The target is nitrogen regulatory protein P-II from Pseudomonadota, a signalling protein in bacterial nitrogen metabolism. Its site is a largely helical surface that mixes charged and hydrophobic side chains. Every structure and outcome here is predicted, and none comes from measurement.

Target sequence: MKEIKAFIHRNRVADVVHALRAAGFNNISVVDVKGMLKALDSREEQYSIEIGEKVIAEAKLELVCAADQVDLAVEVIRKNARTGRRHAGSIYVTGIDAAFPIDG

Starting antibody Fv: VH: EVQLVQSGAEVKKPGSSVKVSCKASGGSFRRSAISWVRQAPGQGLEWMGVIYVIADITNYAQKFQGRVTITADESTSTAYMELSSLRSEDTAVYYCARKLFGAGNGEYWGQGTLVTVSS VL: NFMLTQPHSVSESPGKTVTISCTRSSGSIDIDYLQWYQQRPGSAPTTVIYEGKKRHSGVPDRFSGSIDSSSNSASLTISGLKTEDEADYYCQSSELSDREPVFGGGTKLTVL

Predicted starting complex, target first:
């Protein structure tokens, strides 16, 4: 099994999540993040009082899937996360060594 | 039972196009990645492209970009590969291969379709 | 892109064991994306091993796959060789960064 992490512009999250669900990916987690060292377009930077630095409002999408579905998930994310700018985000894929359900 | 049945052999002239069909049975057609692979006489296997049926997403090998089109028709459970601007080097057996997601198995292969390009 | 290198041919006697290698030229072999196919003369390929060492349905357990990370290679091992195992064998691998599957050049297995 593989884990997919995607860092995308916050305004693209709804379209990406919808497209992933339409393609059969239903276990999606989304986290709001403040990006400081990303290749995202710096013209969207905003000052964060909490951090004391300029940051970009982005979201981190996480999902887990079978290895043979990773190419589909990546292409769905890439197609739907575009902003029309030079840099629209990053996708990382990692292997999962072990997974344990939490029952109850 | 998962089966892939391809259309029959074709003889084509240089510069024309060919469209090969691959009818899938067994399992959900939508949960398929259907690849096309060709084999020239006496040669190895060469990947051409894939379609992810549920999302209608295609990826093509760089060598065939611009000449190959892969499509799928869910109503007939059939995938198609069309190769245009045919040359004599395109003479090969063309195979479809199906990955059925969630089946816990490898790819299933069609019987192959011989396409001969000659003047 | 990378290449997968296989020996051109191997031969062994019935009842013996043969190992067919598949070495990746650059980037690490990923077991989750490695397949082995068998092609008998005049026939379509069939899947023998998928995801490095899982047997496709109907494949006897005398066929096994393995990965060696230190040599960046995969192996197909066929024990108890039968004359029906005489075929061409192809390894195939894909890497997400490459986005195109790569086939090895194929290995002709002769059972003497």
């Amino acid at each position: 099994m593989k884990e997919i992490k995607a860092f995308i512009h916050r305004n693209r999250v709804a379209d990406v999540v919808h497209a992933l669900r339409a393609a059969g990916f239903n276990n999606i987690s989304v986290v709001d993040v403040k990006g400081m060292l990303k290749a995202l377009d710096s013209r969207e930077e905003q000052y964060s009082i909490e951090i004391g630095e300029k940051v970009i409002a982005e979201a981190k999408l996480e999902l887990v899937c079978a290895a043979d579905q990773v190419d589909l998930a990546v292409e769905v994310i890439r197609k739907n996360a575009r902003t029309g700018r030079r840099h629209a985000g990053s996708i990382y894929v990692t292997g999962i060594d072990a997974a344990f359900p939490i029952d109850g | 039972e998962v089966q892939l049945v391809q259309s029959g052999a074709e003889v084509k002239k240089p510069g024309s196009s060919v469209k090969v069909s691959c009818k899938a049975s067994g399992g959900s057609f939508r949960r398929s990645a259907i690849s096309w692979v060709r084999q020239a006489p006496g040669q190895g296997l060469e990947w051409m492209g894939v379609i992810y049926v549920i999302a209608d997403i295609t990826n093509y090998a760089q060598k065939f970009q611009g000449r190959v089109t892969i499509t799928a028709d869910e109503s007939t459970s059939t995938a198609y590969m069309e190769l245009s601007s045919l040359r004599s080097e395109d003479t090969a057996v063309y195979y479809c291969a199906r990955k059925l997601f969630g089946a816990g198995n490898g790819e299933y292969w069609g019987q192959g379709t011989l396409v001969t390009v000659s003047s | 892109n990378f290449m997968l290198t296989q020996p051109h041919s191997v031969s062994e006697s019935p009842g013996k064991t043969v190992t067919i290698s598949c070495t990746r030229s650059s980037g690490s072999i990923d077991i989750d994306y490695l397949q082995w196919y068998q092609q008998r003369p005049g026939s379509a390929p069939t899947t023998v091993i998928y995801e490095g060492k899982k047997r496709h349905s109907g494949v006897p357990d005398r066929f096994s796959g393995s990965i060696d990370s230190s040599s960046n290679s995969a192996s197909l091992t066929i024990s108890g060789l039968k004359t029906e195992d005489e075929a061409d064998y192809y390894c195939q691998s894909s890497e997400l960064s490459d986005r195109e599957p790569v086939f090895g050049g194929g290995t002709k297995l002769t059972v003497l």

Numbering is sequential along each chain, rather than by an antibody scheme. Antibody residues are marked heavy or light, and all others belong to the target. Each trial modifies the template, the best design so far.

## Trial 1: Light 33

Light Y33, in CDR-L1, rests against K2 and A67 and hydrogen-bonds to the A67 backbone. Does Y to I at position 33 make a better or worse binder? A far worse one is predicted, with no reliable placement on the target. Isoleucine probably cannot replace the ring's reach and broad face.

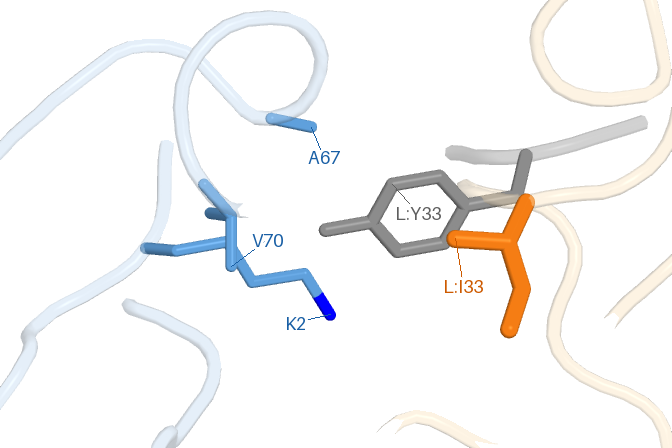
Light Y to I at position 33, old side chain gray and new orange, with target K2, A67 and V70 in blue. Only one of the repeated predictions is pictured each time, with dashes for its possible hydrogen bonds; the description keeps to bonds found in a majority of the models.

## Trial 2: Heavy 59

Heavy N59, in CDR-H2, just grazes E75. Is N to Y at position 59 an improvement? No, it is a predicted step backward, and the binding geometry becomes uncertain. A bulky ring may fit poorly beside this glutamate.

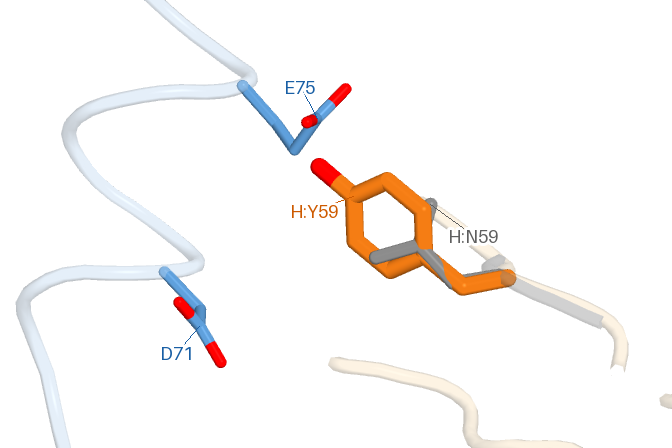
Heavy N to Y at position 59, overlaid on the template pose near D71 and E75.

## Trial 3: Heavy 54

Heavy I54, in CDR-H2, leans on A23. Which way does I to V at position 54 move binding? Predicted binding stays put. Valine still reaches A23, so isoleucine's extra carbon seems dispensable. The template keeps isoleucine.

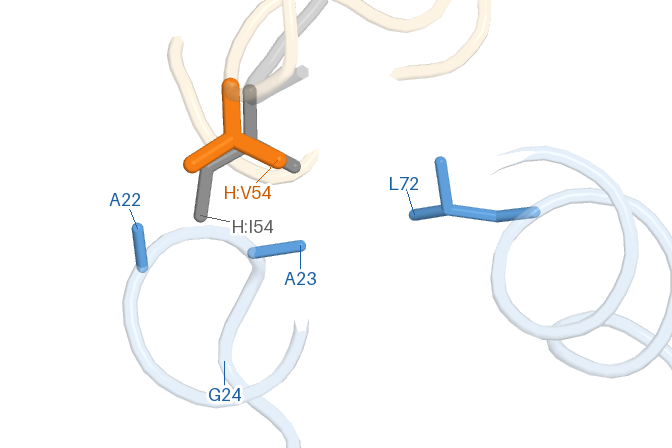
Heavy I to V at position 54, near A23 and L72.

## Trial 4: Light 32, 33 and 99

Light D32 and Y33 both touch K2 and A67, with the aspartate salt-bridging K2, while light R99 in CDR-L3 pairs with E75. Would D to F at position 32, Y to D at 33 and R to V at 99 loosen the grip? Yes, the modelled grip loosens sharply, leaving no dependable pose. Lost charge pairing and ring packing could both contribute.

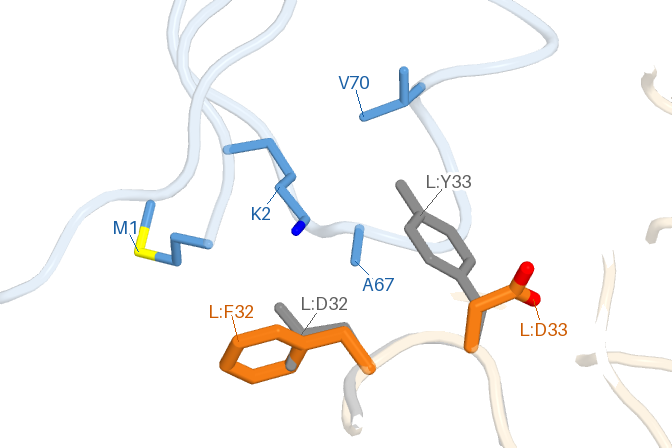
Light D to F at position 32 and Y to D at 33, overlaid on the template pose near K2 and A67.

## Trial 5: Heavy 52, light 32 and 96

Heavy Y52 contacts L72, light D32 pairs with K2, and light L96 lies against V70 and V93. Would heavy Y to T at position 52, with light D to Y at 32 and L to I at 96, be preferred? No, the template is predicted to bind far better. The variant cannot be placed convincingly, and no single swap can be blamed.

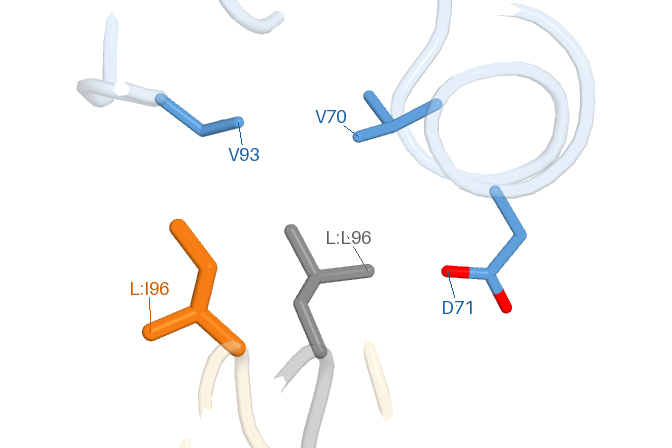
Light L to I at position 96, overlaid on the template pose near V70 and V93.

## Trial 6: Light 96

Light L96 meets V70 and V93 from CDR-L3. Does L to N at position 96 mature affinity? No, predicted affinity erodes and the pose is unclear. A polar amide is probably a poor partner for these valines.

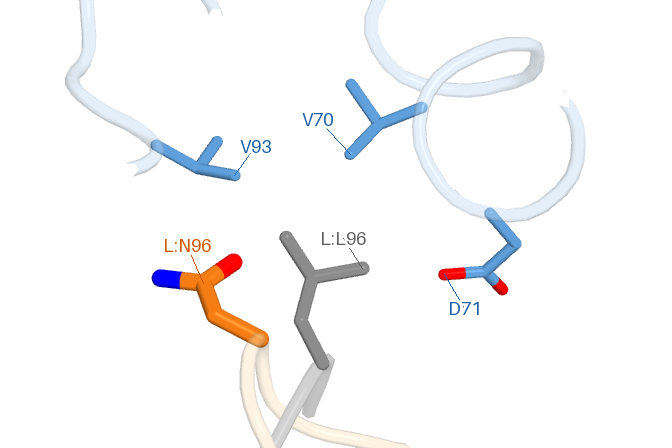
Light L to N at position 96, near V70 and V93.

## Trial 7: Heavy 55

Heavy A55, in CDR-H2, brushes A23, L72 and V76. Is the binder better or worse with A to E at position 55? Much worse in the prediction, with no trustworthy pose. Glutamate likely pushes bulk and charge into a small hydrophobic space.

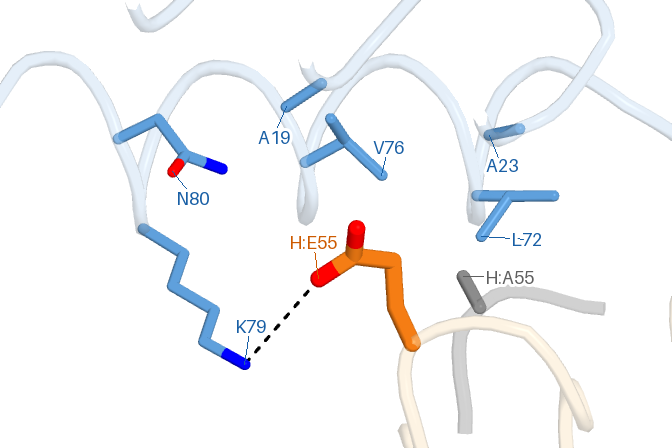
Heavy A to E at position 55, near A23, L72 and V76.

## Trial 8: Heavy 59 and 105, light 33

Heavy N59 grazes E75, heavy N105 has no lasting contact, and light Y33 touches K2 and A67. Do heavy N to K at position 59, heavy N to G at 105 and light Y to F at 33 improve on the template? Yes, predicted binding improves, and this becomes the template.

Heavy K59 salt-bridges E75, though near the like-charged R78, while light R99 lets go of E75. Light F33 loses the A67 hydrogen bond and sits against K2 and V70. Heavy G105 stays off the target, and heavy K99 trades its D68 salt bridge for a backbone hydrogen bond. The new charge pair plausibly helps, but its effect is not isolated.

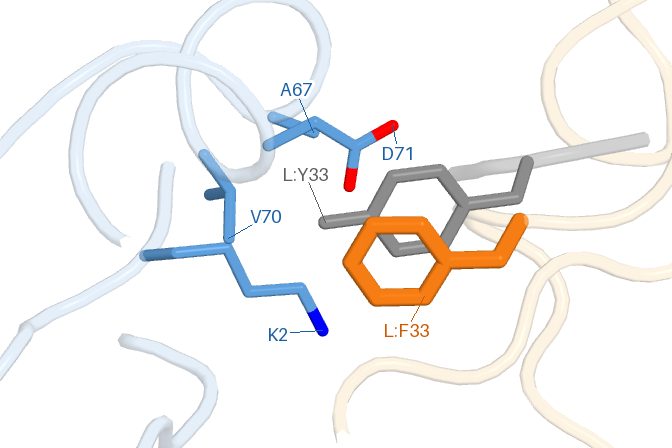
Light Y to F at position 33, near K2, A67 and V70.

## Trial 9: Heavy 59, light 33 and 98

Heavy K59 pairs with E75, light F33 touches K2 and V70, and light D98 pairs with R78. Where do heavy K to N at position 59, light F to Y at 33 and light D to L at 98 take binding? Downward, by the prediction. Both salt bridges vanish, as does one from heavy K99 to D71, and light Y33 retains only K2. Weaker charge pairing with this helix is a likely cause.

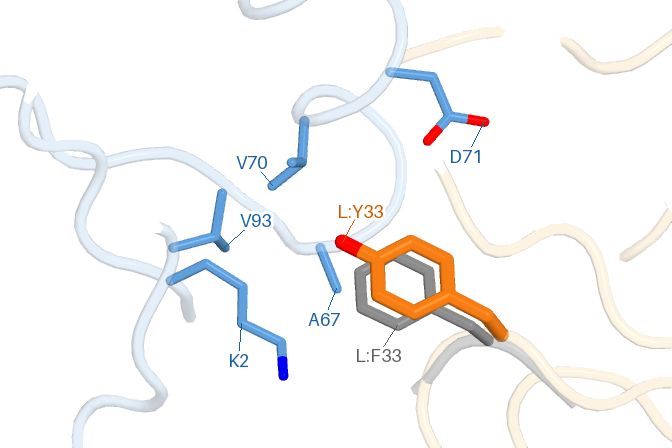
Light F to Y at position 33, near K2, A67 and V70.

## Trial 10: Light 56

Light H56, in CDR-L2, makes no consistent target contact. Would H to L at position 56 cost any grip? No, the computed grip is about the same. Leucine also stays clear of the target, which probably explains it, and the swap is not kept.

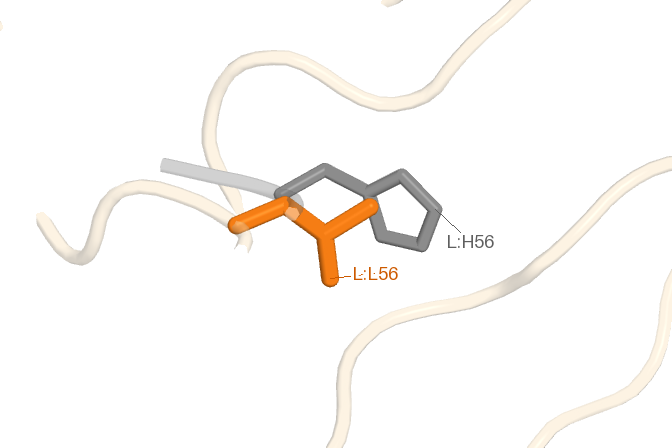
Light H to L at position 56, with no target residue close enough to draw.

## Trial 11: Heavy 57, light 30 and 33

Heavy I57 lies across E75, V76 and K79, light D30 pairs with K2, and light F33 meets K2 and V70. Would heavy I to K at position 57, with light D to W at 30 and F to M at 33, beat the template? No, predictions favor the template by far, and no clear pose emerges. Repulsion from K79 and disrupted contacts around K2 are possible causes.

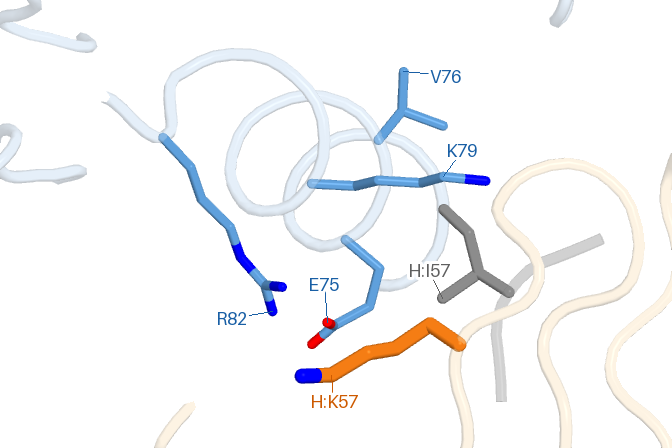
Heavy I to K at position 57, near E75, V76 and K79.

## Trial 12: Light 99

Light R99 now has no regular partner on the target. Is R to L at position 99 an affinity-maturing swap? Yes, predicted affinity rises, and the template takes the leucine.

Light L99 nestles against V70, D71 and V74, and heavy Y52 gains a hydrogen bond to D71. Light L96 loses V70, and light D98 its bridge to R78. Covering the valines with a hydrophobic side chain appears to outweigh those losses.

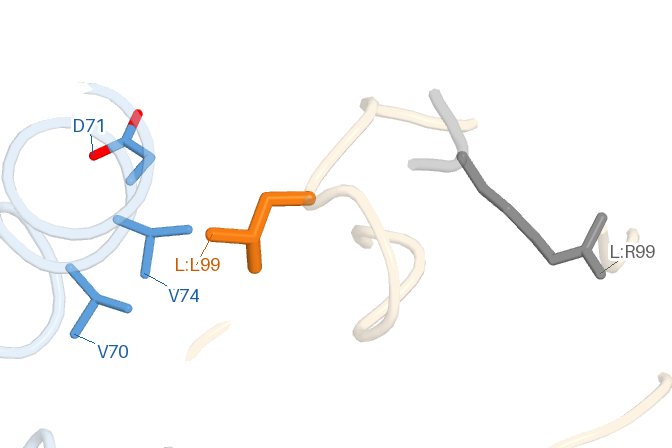
Light R to L at position 99, near V70, D71 and V74, with the old binder overlaid on the new pose.

## Trial 13: Heavy 99

Heavy K99, in CDR-H3, touches D68, hydrogen-bonds to its backbone and salt-bridges D71. Does K to R at position 99 make a better or worse binder? Neither; predicted binding is comparable. Arginine preserves both polar interactions, suggesting that either positive side chain serves. Lysine stays.

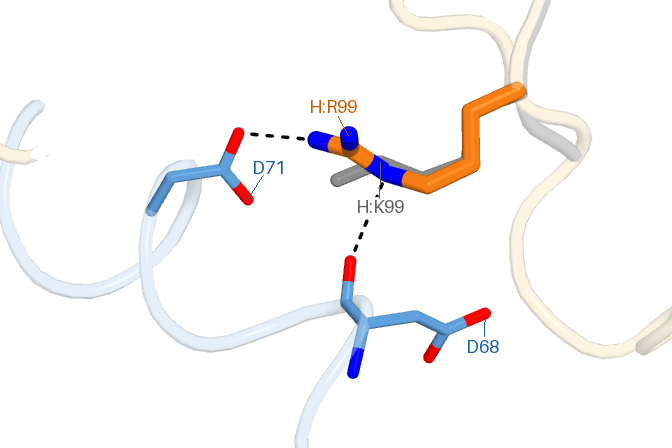
Heavy K to R at position 99, near D68 and D71.

## Trial 14: Heavy 52, light 33 and 51

Heavy Y52 hydrogen-bonds to D71, light F33 contacts K2 and V70, and light E51 skims A67 and D68. Is heavy Y to F at position 52, with light F to L at 33 and E to K at 51, an improvement? No, it is a large predicted step backward, without a credible pose. Losing the hydroxyl at heavy 52 or the ring at light 33 may matter.

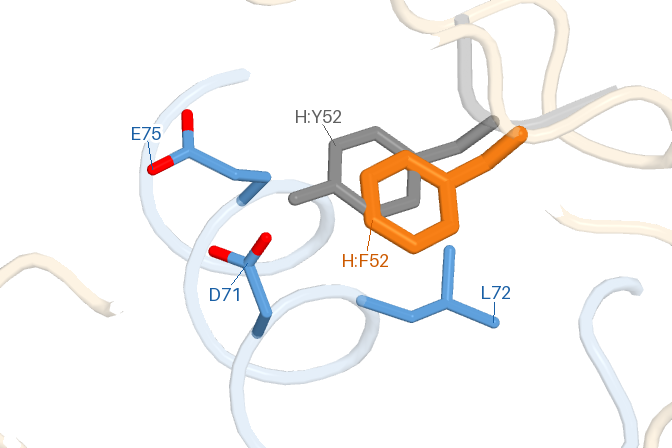
Heavy Y to F at position 52, near D71, L72 and E75.

## Trial 15: Heavy 31, 54 and 103

Heavy R31 hydrogen-bonds to the A23 backbone, heavy I54 touches A23 and L72, and heavy A103 grazes D68. How do R to N at position 31, I to Y at 54 and A to Y at 103 shift binding? Predicted binding falls steeply. Heavy N31 loses contact, heavy Y54 reaches A22 but leaves L72, and heavy Y103 merely grazes D68. The new bond from heavy Y54 to the A22 backbone apparently cannot repay the losses.

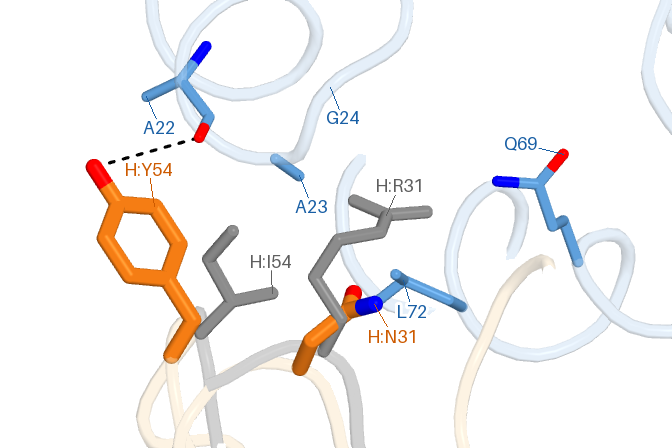
Heavy I to Y at position 54 and R to N at 31, near A22, A23 and L72.

## Trial 16: Heavy 102 and 107, light 33

Heavy G102 bonds to D68 through its own backbone, heavy E107 has no stable contact, and light F33 touches K2 and V70. Would heavy G to S at position 102, heavy E to L at 107 and light F to Y at 33 loosen the grip? No, the expected grip holds level, and the template stands. Heavy S102 adds a hydrogen bond to Q69 and light Y33 one to A67, but light L99 loses V74, so the effects may cancel.

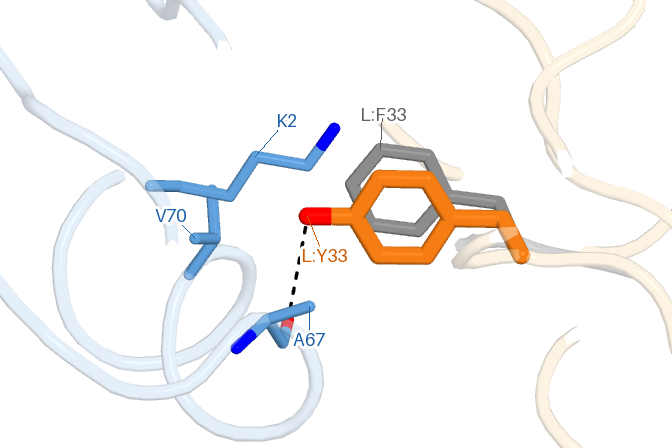
Light F to Y at position 33, near K2, A67 and V70.

## Trial 17: Heavy 57 and 101, light 30

Heavy I57 covers E75, V76 and K79, heavy F101 meets D68, Q69 and L72, and light D30 pairs with K2. Would heavy I to Y at position 57, heavy F to L at 101 and light D to I at 30 be preferred? No, the template's predicted binding is far better, and the variant's placement is uncertain. Altered packing and the lost charge are both suspects.

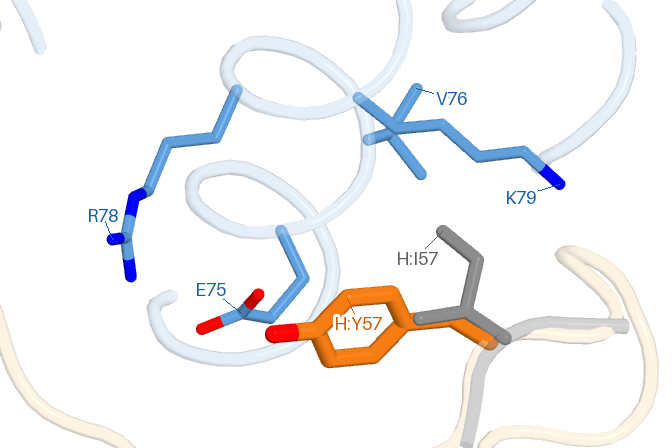
Heavy I to Y at position 57, overlaid on the template pose near E75, V76 and K79.

## Trial 18: Light 51

Light E51, in CDR-L2, scarcely reaches A67 and D68. Does E to Y at position 51 mature affinity? No, computed affinity stays flat, and the swap is left out. Tyrosine rests on A67 and hydrogen-bonds to the backbone and side chain of D68. These added contacts do not explain the flat result.

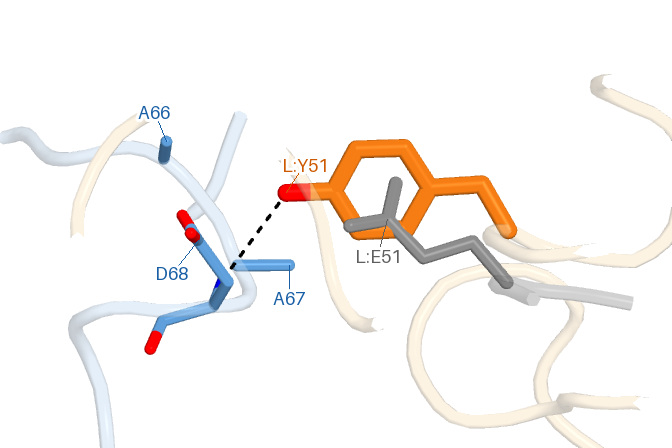
Light E to Y at position 51, near A67 and D68.

## What this target wants

The best design comes from trial 12 and is predicted to bind far better than the start, with moderate confidence in its interface. It carries heavy N to K at position 59 and N to G at 105, plus light Y to F at 33 and R to L at 99.

Final sequence: VH: EVQLVQSGAEVKKPGSSVKVSCKASGGSFRRSAISWVRQAPGQGLEWMGVIYVIADITKYAQKFQGRVTITADESTSTAYMELSSLRSEDTAVYYCARKLFGAGGGEYWGQGTLVTVSS VL: NFMLTQPHSVSESPGKTVTISCTRSSGSIDIDFLQWYQQRPGSAPTTVIYEGKKRHSGVPDRFSGSIDSSSNSASLTISGLKTEDEADYYCQSSELSDLEPVFGGGTKLTVL

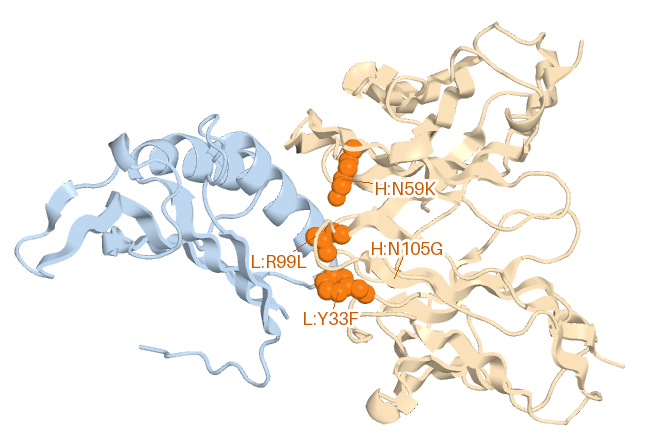
The final complex, target pale blue and binder pale orange, with side chains changed from the start as orange spheres.

The predictions favor hydrophobic packing flanked by matched charges. Leucine at light 99 covers V70 and V74, the only gain traced to a single swap. Aliphatic side chains at heavy 54 and 57, tyrosine at heavy 52, and aromatic rings at heavy 101 and light 33 supply further packing. Positive residues at heavy 59 and 99 meet E75 and D71, aspartates at light 30 and 32 meet K2, and heavy R31 holds the A23 backbone, though several of these change only in combination.

The predictions argue against isoleucine at light 33, asparagine at light 96, glutamate at heavy 55 and tyrosine at heavy 59. They also caution against counting on extra hydrogen bonds around D68 and Q69, which come here with no gain in modelled binding.